Fitting a minibinder to a greasy patch on CheY

A patch of leucine, isoleucine and methionine, bordered by serines and charged residues, poses two chemical problems at once. A binder has to shield the greasy side chains from water, and it has to offer new partners to any polar groups it buries along the way. Here that patch belongs to a response regulator receiver domain protein (CheY) from Pseudomonadota. Every structure and effect described is a prediction, with no binding measurements behind it.

The target sequence is: MHYDTDSLQNKPAHNEFSARLSPSHPDMLKIFLIEDSLLLQELLGSMLSELDGVEYVGCADGEAEALRRLAENPVDLVIIDVELKQGSGIGVLDALQTDSDRYGTPRKVVLTNYGHTTMRQRCERFGMDAFFDKSLHINQLLDYVAAAAHDKSAH

The starting binder, a helical protein of 89 residues, is: HEEDSSESLKRFLKLMLRYIKAFMKRRFKKNGLDFGEYEKFMEIFDELKSEAKDAYPDPSNEDELEEVMRVLFHMLKEKIEEFFEEKKQ

Modelled complex:
Amino acid sequence: MHYDTDSLQNKPAHNEFSARLSPSHPDMLKIFLIEDSLLLQELLGSMLSELDGVEYVGCADGEAEALRRLAENPVDLVIIDVELKQGSGIGVLDALQTDSDRYGTPRKVVLTNYGHTTMRQRCERFGMDAFFDKSLHINQLLDYVAAAAHDKSAH
Amino acid sequence: HEEDSSESLKRFLKLMLRYIKAFMKRRFKKNGLDFGEYEKFMEIFDELKSEAKDAYPDPSNEDELEEVMRVLFHMLKEKIEEFFEEKKQ
Repeated sequence: MHYDTDSLQNKPAHNEFSARLSPSHPDMLKIFLIEDSLLLQELLGSMLSELDGVEYVGCADGEAEALRRLAENPVDLVIIDVELKQGSGIGVLDALQTDSDRYGTPRKVVLTNYGHTTMRQRCERFGMDAFFDKSLHINQLLDYVAAAAHDKSAH
Repeated sequence: HEEDSSESLKRFLKLMLRYIKAFMKRRFKKNGLDFGEYEKFMEIFDELKSEAKDAYPDPSNEDELEEVMRVLFHMLKEKIEEFFEEKKQ
């Protein structure tokens, strides 16, 4: 079963509750998740999809698939786990930074278990826009995304 | 030198539980439900955790633990959905 790309064809979001309940018809913030845990994909995807003004485009479990999907369907914000079973989130950051013609210029949000100073500095050098600890900052991540969606809808 | 697999599994379990709790809190808040109703669901969550622990008392790796936690999450989603359907009546 192939992934449905209709969300890229100028259609409203298929999440009826989120899209239909938006009072001012705001521009949707398109979000893509890079995470190799199926349970975390489900949990994060559900919580992100429930945010007003957010279109949860989908997810990938590795670097190569993520970059393929992001080239085909540019988004506004990417949530990136640094540790992946295939490739790494650093590789994703690198590609997004060096090839904006191919991927656009999405916000790059790192969500990781390993917030060591060295890793944070490395992500900063690759142009990350925000850094969240996976175990401690769940709500801060969601608040950040909600604020980004609100900012987009105000324009 | 790799970290002890027992410690890795504990960290993974804590992570999963934090995300499940965040999901629950946000669903209750979005539906305007108070803390008393949330505490009631925490009792159900604790029962489901106990059942999962009895079924998988000693998972040997993250894949097995994740499978148990996915079952727990889906059971919890069903209980929440039933609760919200009951309120609509």

The binder lays helix 1 across the patch, while helix 3 meets the target around S37, L39 and E42. A script chooses the mutations, always in the binder. Each design is built on the best design so far and compared with it, and its mutations are kept only if it ranks higher.

The first design combines Y19L and R27L in helix 1. Y19 nestles among the target's L40, L43, L44, K134 and I138 and hydrogen bonds to the K134 backbone, while R27 forms a salt bridge with target E50. Predicted binding is much weaker. L19 reaches only target L40 and I138, and L27 finds no lasting partner. Lost packing and lost polar links could both contribute.

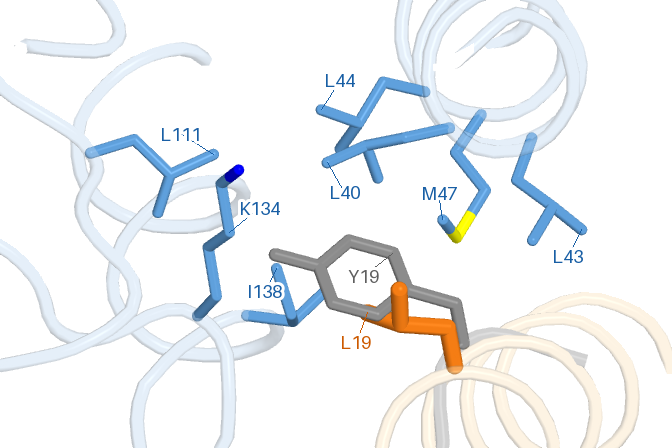
Y19L, with the old side chain in gray, the new one in orange, and target residues including L40, K134 and I138 in blue. The close-ups each come from a single predicted structure, whose polar contacts are dashed; the text goes by what most predictions agree on, which may be fewer bonds.

Next, Y19W replaces the same tyrosine, and E66Y replaces a helix 3 glutamate that hydrogen bonds to target S37 and the backbone of L38 and L39. This design ranks far lower. W19 keeps the tyrosine's contacts and adds target M47 and L111, but Y66 merely rests against target L39. The missing hydrogen bonds may be responsible, or the bulky tryptophan may unsettle its neighbors, several of which lose contacts.

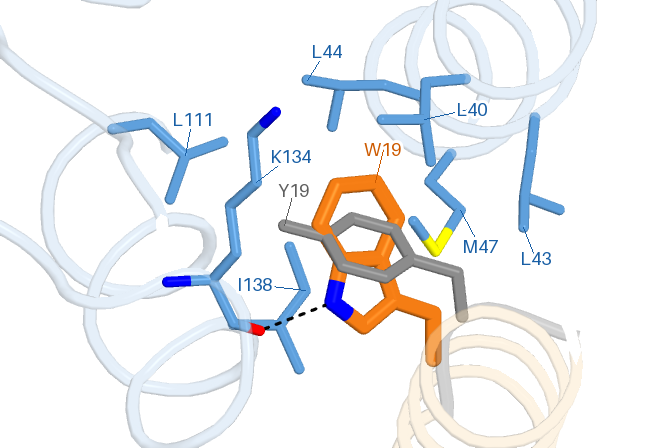
Y19W among target residues including L40, M47, L111 and K134.

Y19T and E66K revisit those positions, joined by R70V, where the arginine lies against target L38 and L39 and pairs with E42. Predicted binding is greatly reduced, and the binder can no longer be placed reliably. Shrinking two contact residues while reversing a charge plausibly removes too much support.

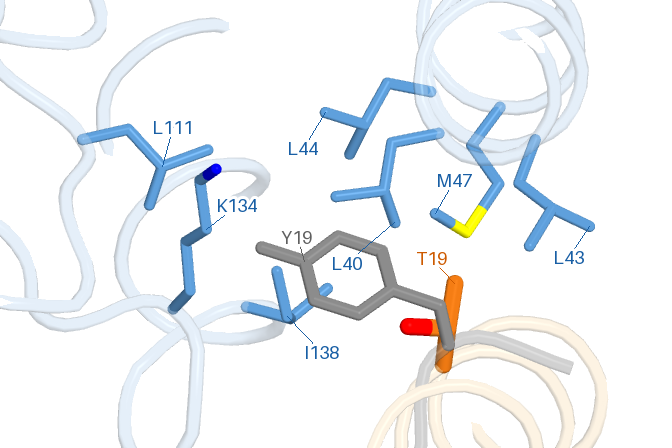
Y19T, shown with target residues including L40, L43 and I138.

L15W and F23I flank position 19. L15 touches target K134 and S135, and F23 covers target L43, S46 and M47. The pair is predicted to be very harmful. No trustworthy complex emerges, so crowding at 15 and a missing ring at 23 are only possible explanations.

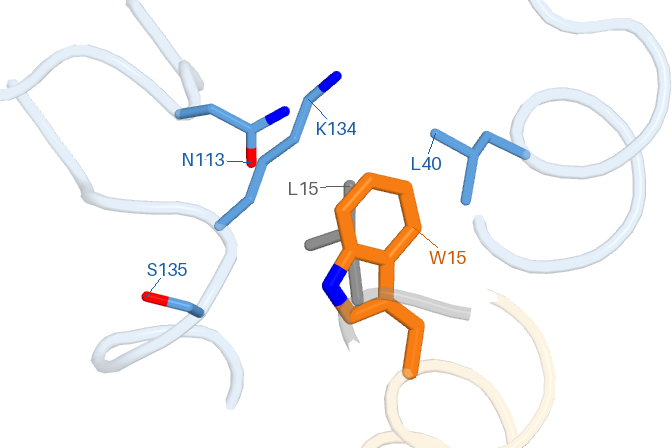
L15W with target L40, N113, K134 and S135.

The fifth design makes R18M, Y19M and F23Y, changing both rings on the patch and an arginine that hydrogen bonds to the backbone of target S135. It ranks lower. Y23 keeps the phenylalanine's contacts, but the methionines lose the backbone hydrogen bonds, and M19 also lets go of target L43. That points toward the methionines as the likelier cause.

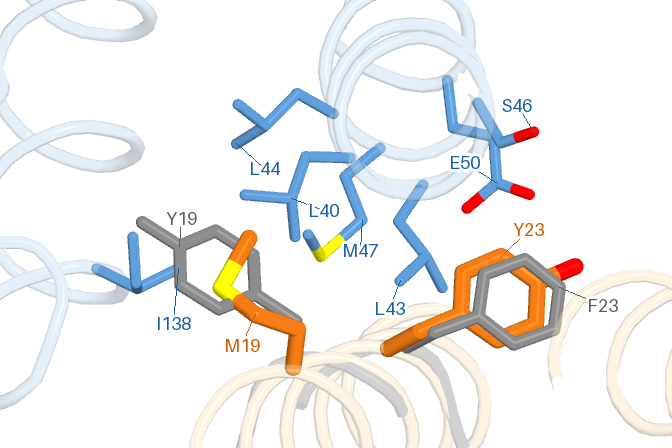
Y19M and F23Y beside target residues including L40, L43, M47 and I138.

A22F and R26F put rings where alanine touches target I138 and arginine lies along target M47 and L142. Together they are predicted to weaken binding sharply. The binder's placement becomes uncertain, perhaps because two rigid rings a turn apart do not fit, however greasy the surface.

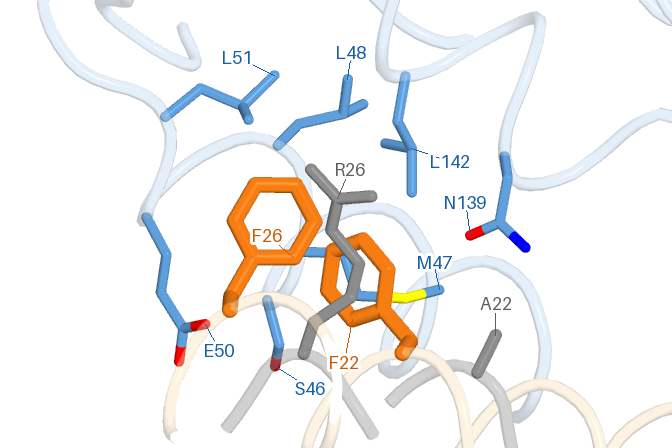
R26F and A22F, laid onto the earlier design's pose, near target M47, N139 and L142.

F23Y returns with E66D, altering the ring over target L43, S46 and M47 and the acid beside target S37. Predicted binding is improved, and both mutations are carried forward. Y23 covers the same residues, and D66 preserves the hydrogen bonds to target S37 and the L38 and L39 backbone. Backbone NH groups at the start of a helix suit a carboxylate, and the shorter aspartate may meet them with less flexibility to lose. Neither mutation is tested alone, so neither can take the credit.

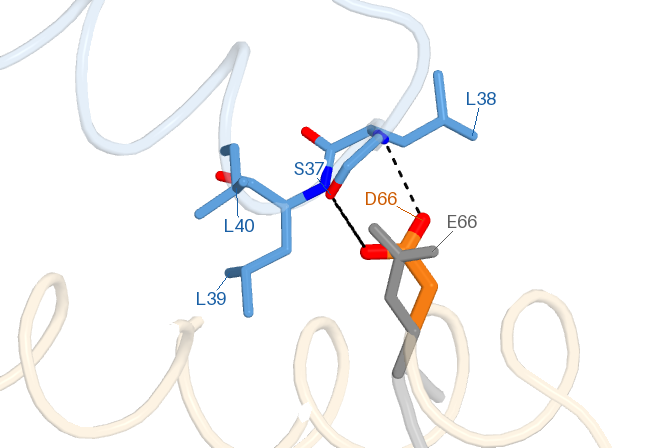
E66D next to target S37, L38, L39 and L40.

F12V, M69N and K77R lie at the margins. F12 grazes target S37, M69 brushes target L39, and K77 has no regular partner. The design ranks far lower and yields no dependable arrangement of the two proteins. Such light contacts do not explain the loss, though F12 and M69 may help hold the binder's own helices together.

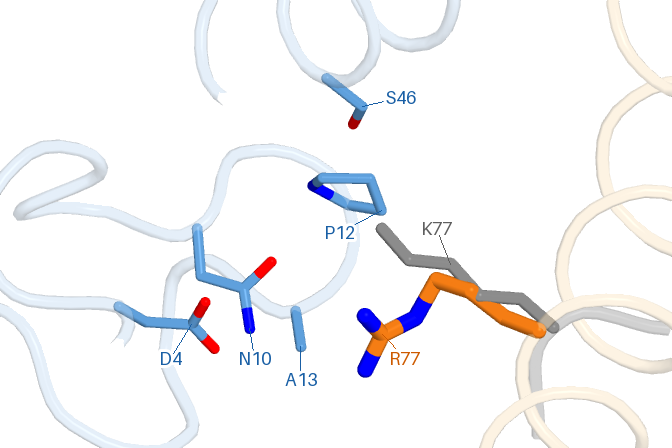
K77R, drawn with target D4, N10, P12, A13 and S46.

F12L changes that marginal phenylalanine again, alongside M16Q and F73W. M16 touches target L39, and F73 spans target L39 and L43. Predicted binding is essentially unchanged, so the mutations are not kept. L12 makes no consistent contact, while Q16 and W73 retain their predecessors' partners, suggesting some latitude at these positions.

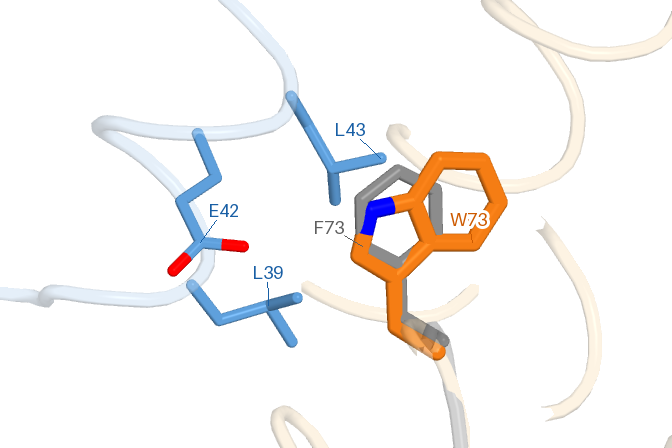
F73W beside target L39, E42 and L43.

The tenth design carries R27I, M69L and F73T, affecting the salt bridge to target E50, the light touch on L39 and the ring across L39 and L43. Predicted binding is weaker. The bridge disappears, L69 still only skims the target, and T73 falls short of target L43. The binder's D66 also loses its hydrogen bond to target L39. Thinner coverage of the leucines is a plausible cause.

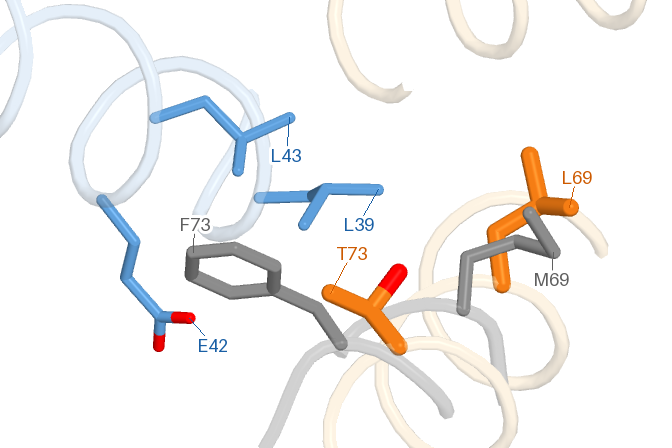
F73T and M69L with target L39, E42 and L43.

R18K, A22K and R27K place lysines along helix 1. In the best design so far, R18 grazes target S135, L136 and I138, A22 touches I138, and R27 pairs with E50. The set is predicted to be harmless but brings no clear gain, and is left behind. K18 hydrogen bonds to the target's S135 backbone, K27 keeps the bridge, and K22 touches target M47 and I138 while hydrogen bonding to N139. Losses elsewhere, including Y19's contact with target L43, may offset these additions.

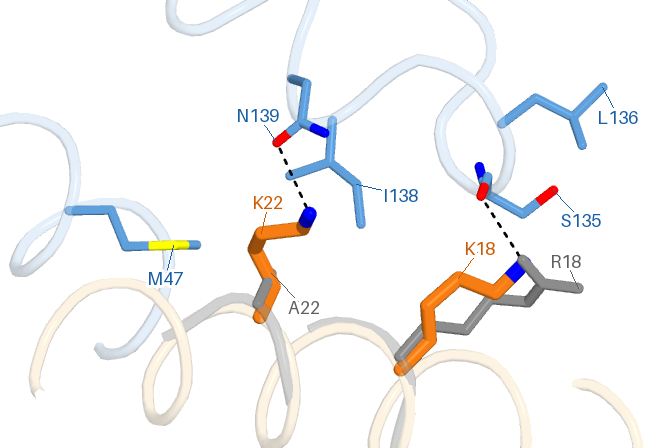
R18K and A22K near target M47, S135, I138 and N139.

K14D and M24L in helix 1, with F35E in helix 2, change residues that have no persistent contact with the target. The result ranks higher and becomes the best design so far. The new residues also stay off the target, but binder K77 gains a salt bridge to target E42 while R27 loses its bridge to E50. The contacts do not settle the reason, which could involve helix packing or overall charge.

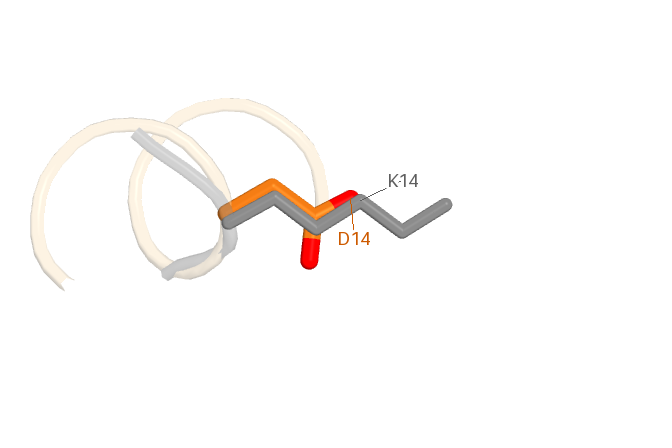
K14D, with no target residue close enough to draw.

Y19V changes the tyrosine lodged between the target's leucines and K134, accompanied by D46E and I80V at positions off the interface. Predicted binding is reduced. V19 touches target L40, L43 and I138 but loses L44 and K134, including the backbone hydrogen bond. Valine is probably too short for this site, and it has no hydroxyl to offer.

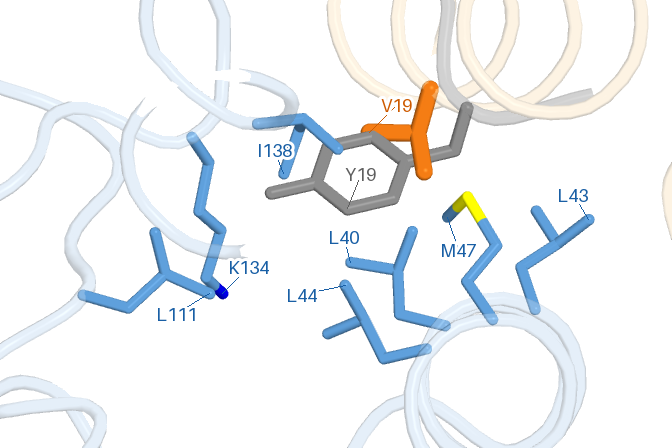
Y19V among target residues including L40, L43, L44 and K134.

I20A and Y23I alter two residues resting on target L43, with Y23 also covering S46 and M47. They are predicted to be strongly harmful, and the complex cannot be modelled with confidence. Both designs with isoleucine at 23 fare badly, which hints at a need for the ring, although each carries a second mutation.

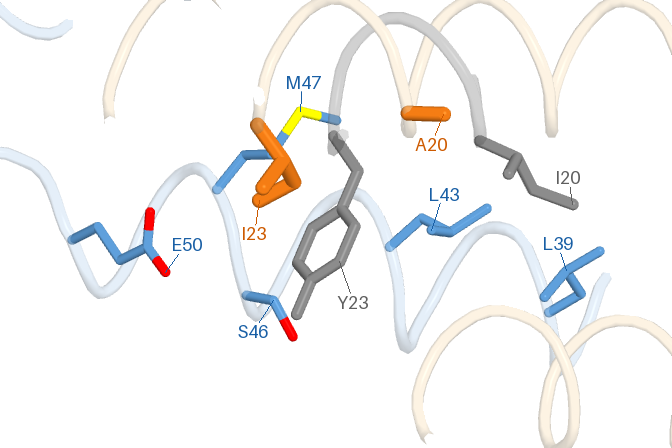
Y23I and I20A, laid onto the earlier design's pose, near target L43, S46 and M47.

F12R and A22M replace a phenylalanine that now sits against target S37 and the alanine on target I138. Predicted binding is far weaker. M22 keeps I138 and adds target N139, while R12 hardly reaches S37, and binder L15, R18 and Y19 each lose a contact. Since a long lysine at 22 was tolerated in another combination, the charge at 12 may be what disturbs helix 1.

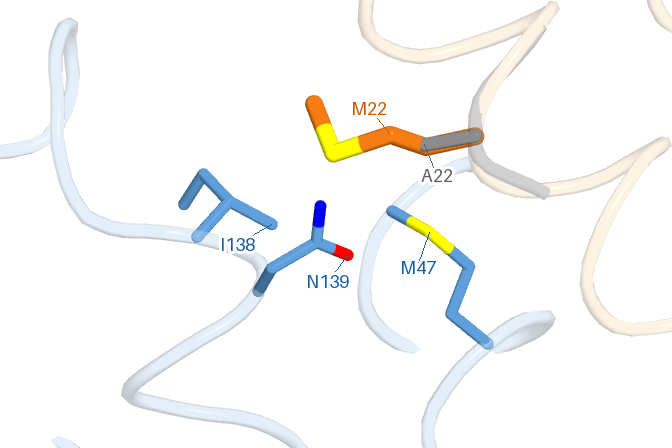
A22M, with the old binder laid onto the new pose, beside target M47, I138 and N139.

The best design overall carries K14D, F23Y, M24L, F35E and E66D. It ranks higher than the start, and its interface is predicted with confidence. Its sequence is: HEEDSSESLKRFLDLMLRYIKAYLKRRFKKNGLDEGEYEKFMEIFDELKSEAKDAYPDPSNEDELDEVMRVLFHMLKEKIEEFFEEKKQ

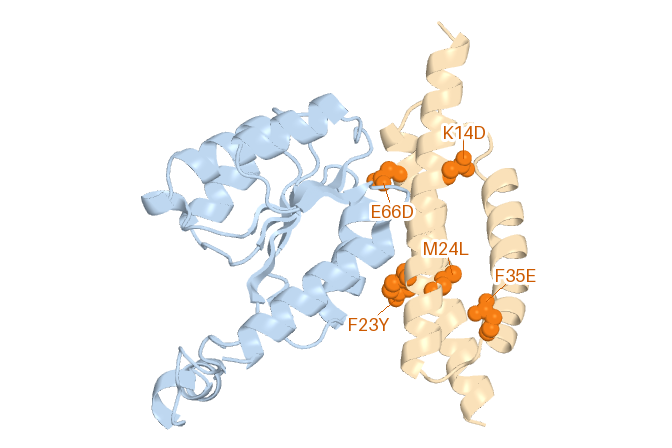
The whole final complex, with the target in pale blue, the binder in pale orange, and side chains that differ from the start as orange spheres.

For this target, the predictions favor aromatic rings over the greasy patch. They prefer tyrosine at binder position 19, where it both packs and hydrogen bonds to the target's K134 backbone. Every design replacing it ranks lower, although always with other mutations present. They also favor tyrosine or phenylalanine at 23 over target L43 and M47, and phenylalanine or tryptophan at 73 over target L39 and L43. At the polar border they favor an acid at 66, aspartate in the best design, facing target S37 and the adjoining backbone. The salt bridge to target E50 appears dispensable.

The predictions disfavor combinations that trade those rings for smaller side chains, remove the acid at 66, add large rings at 15, 22 and 26, or put valine or arginine at 12. They also suggest that extra contacts alone do not make a better design, and that positions away from the interface are worth varying.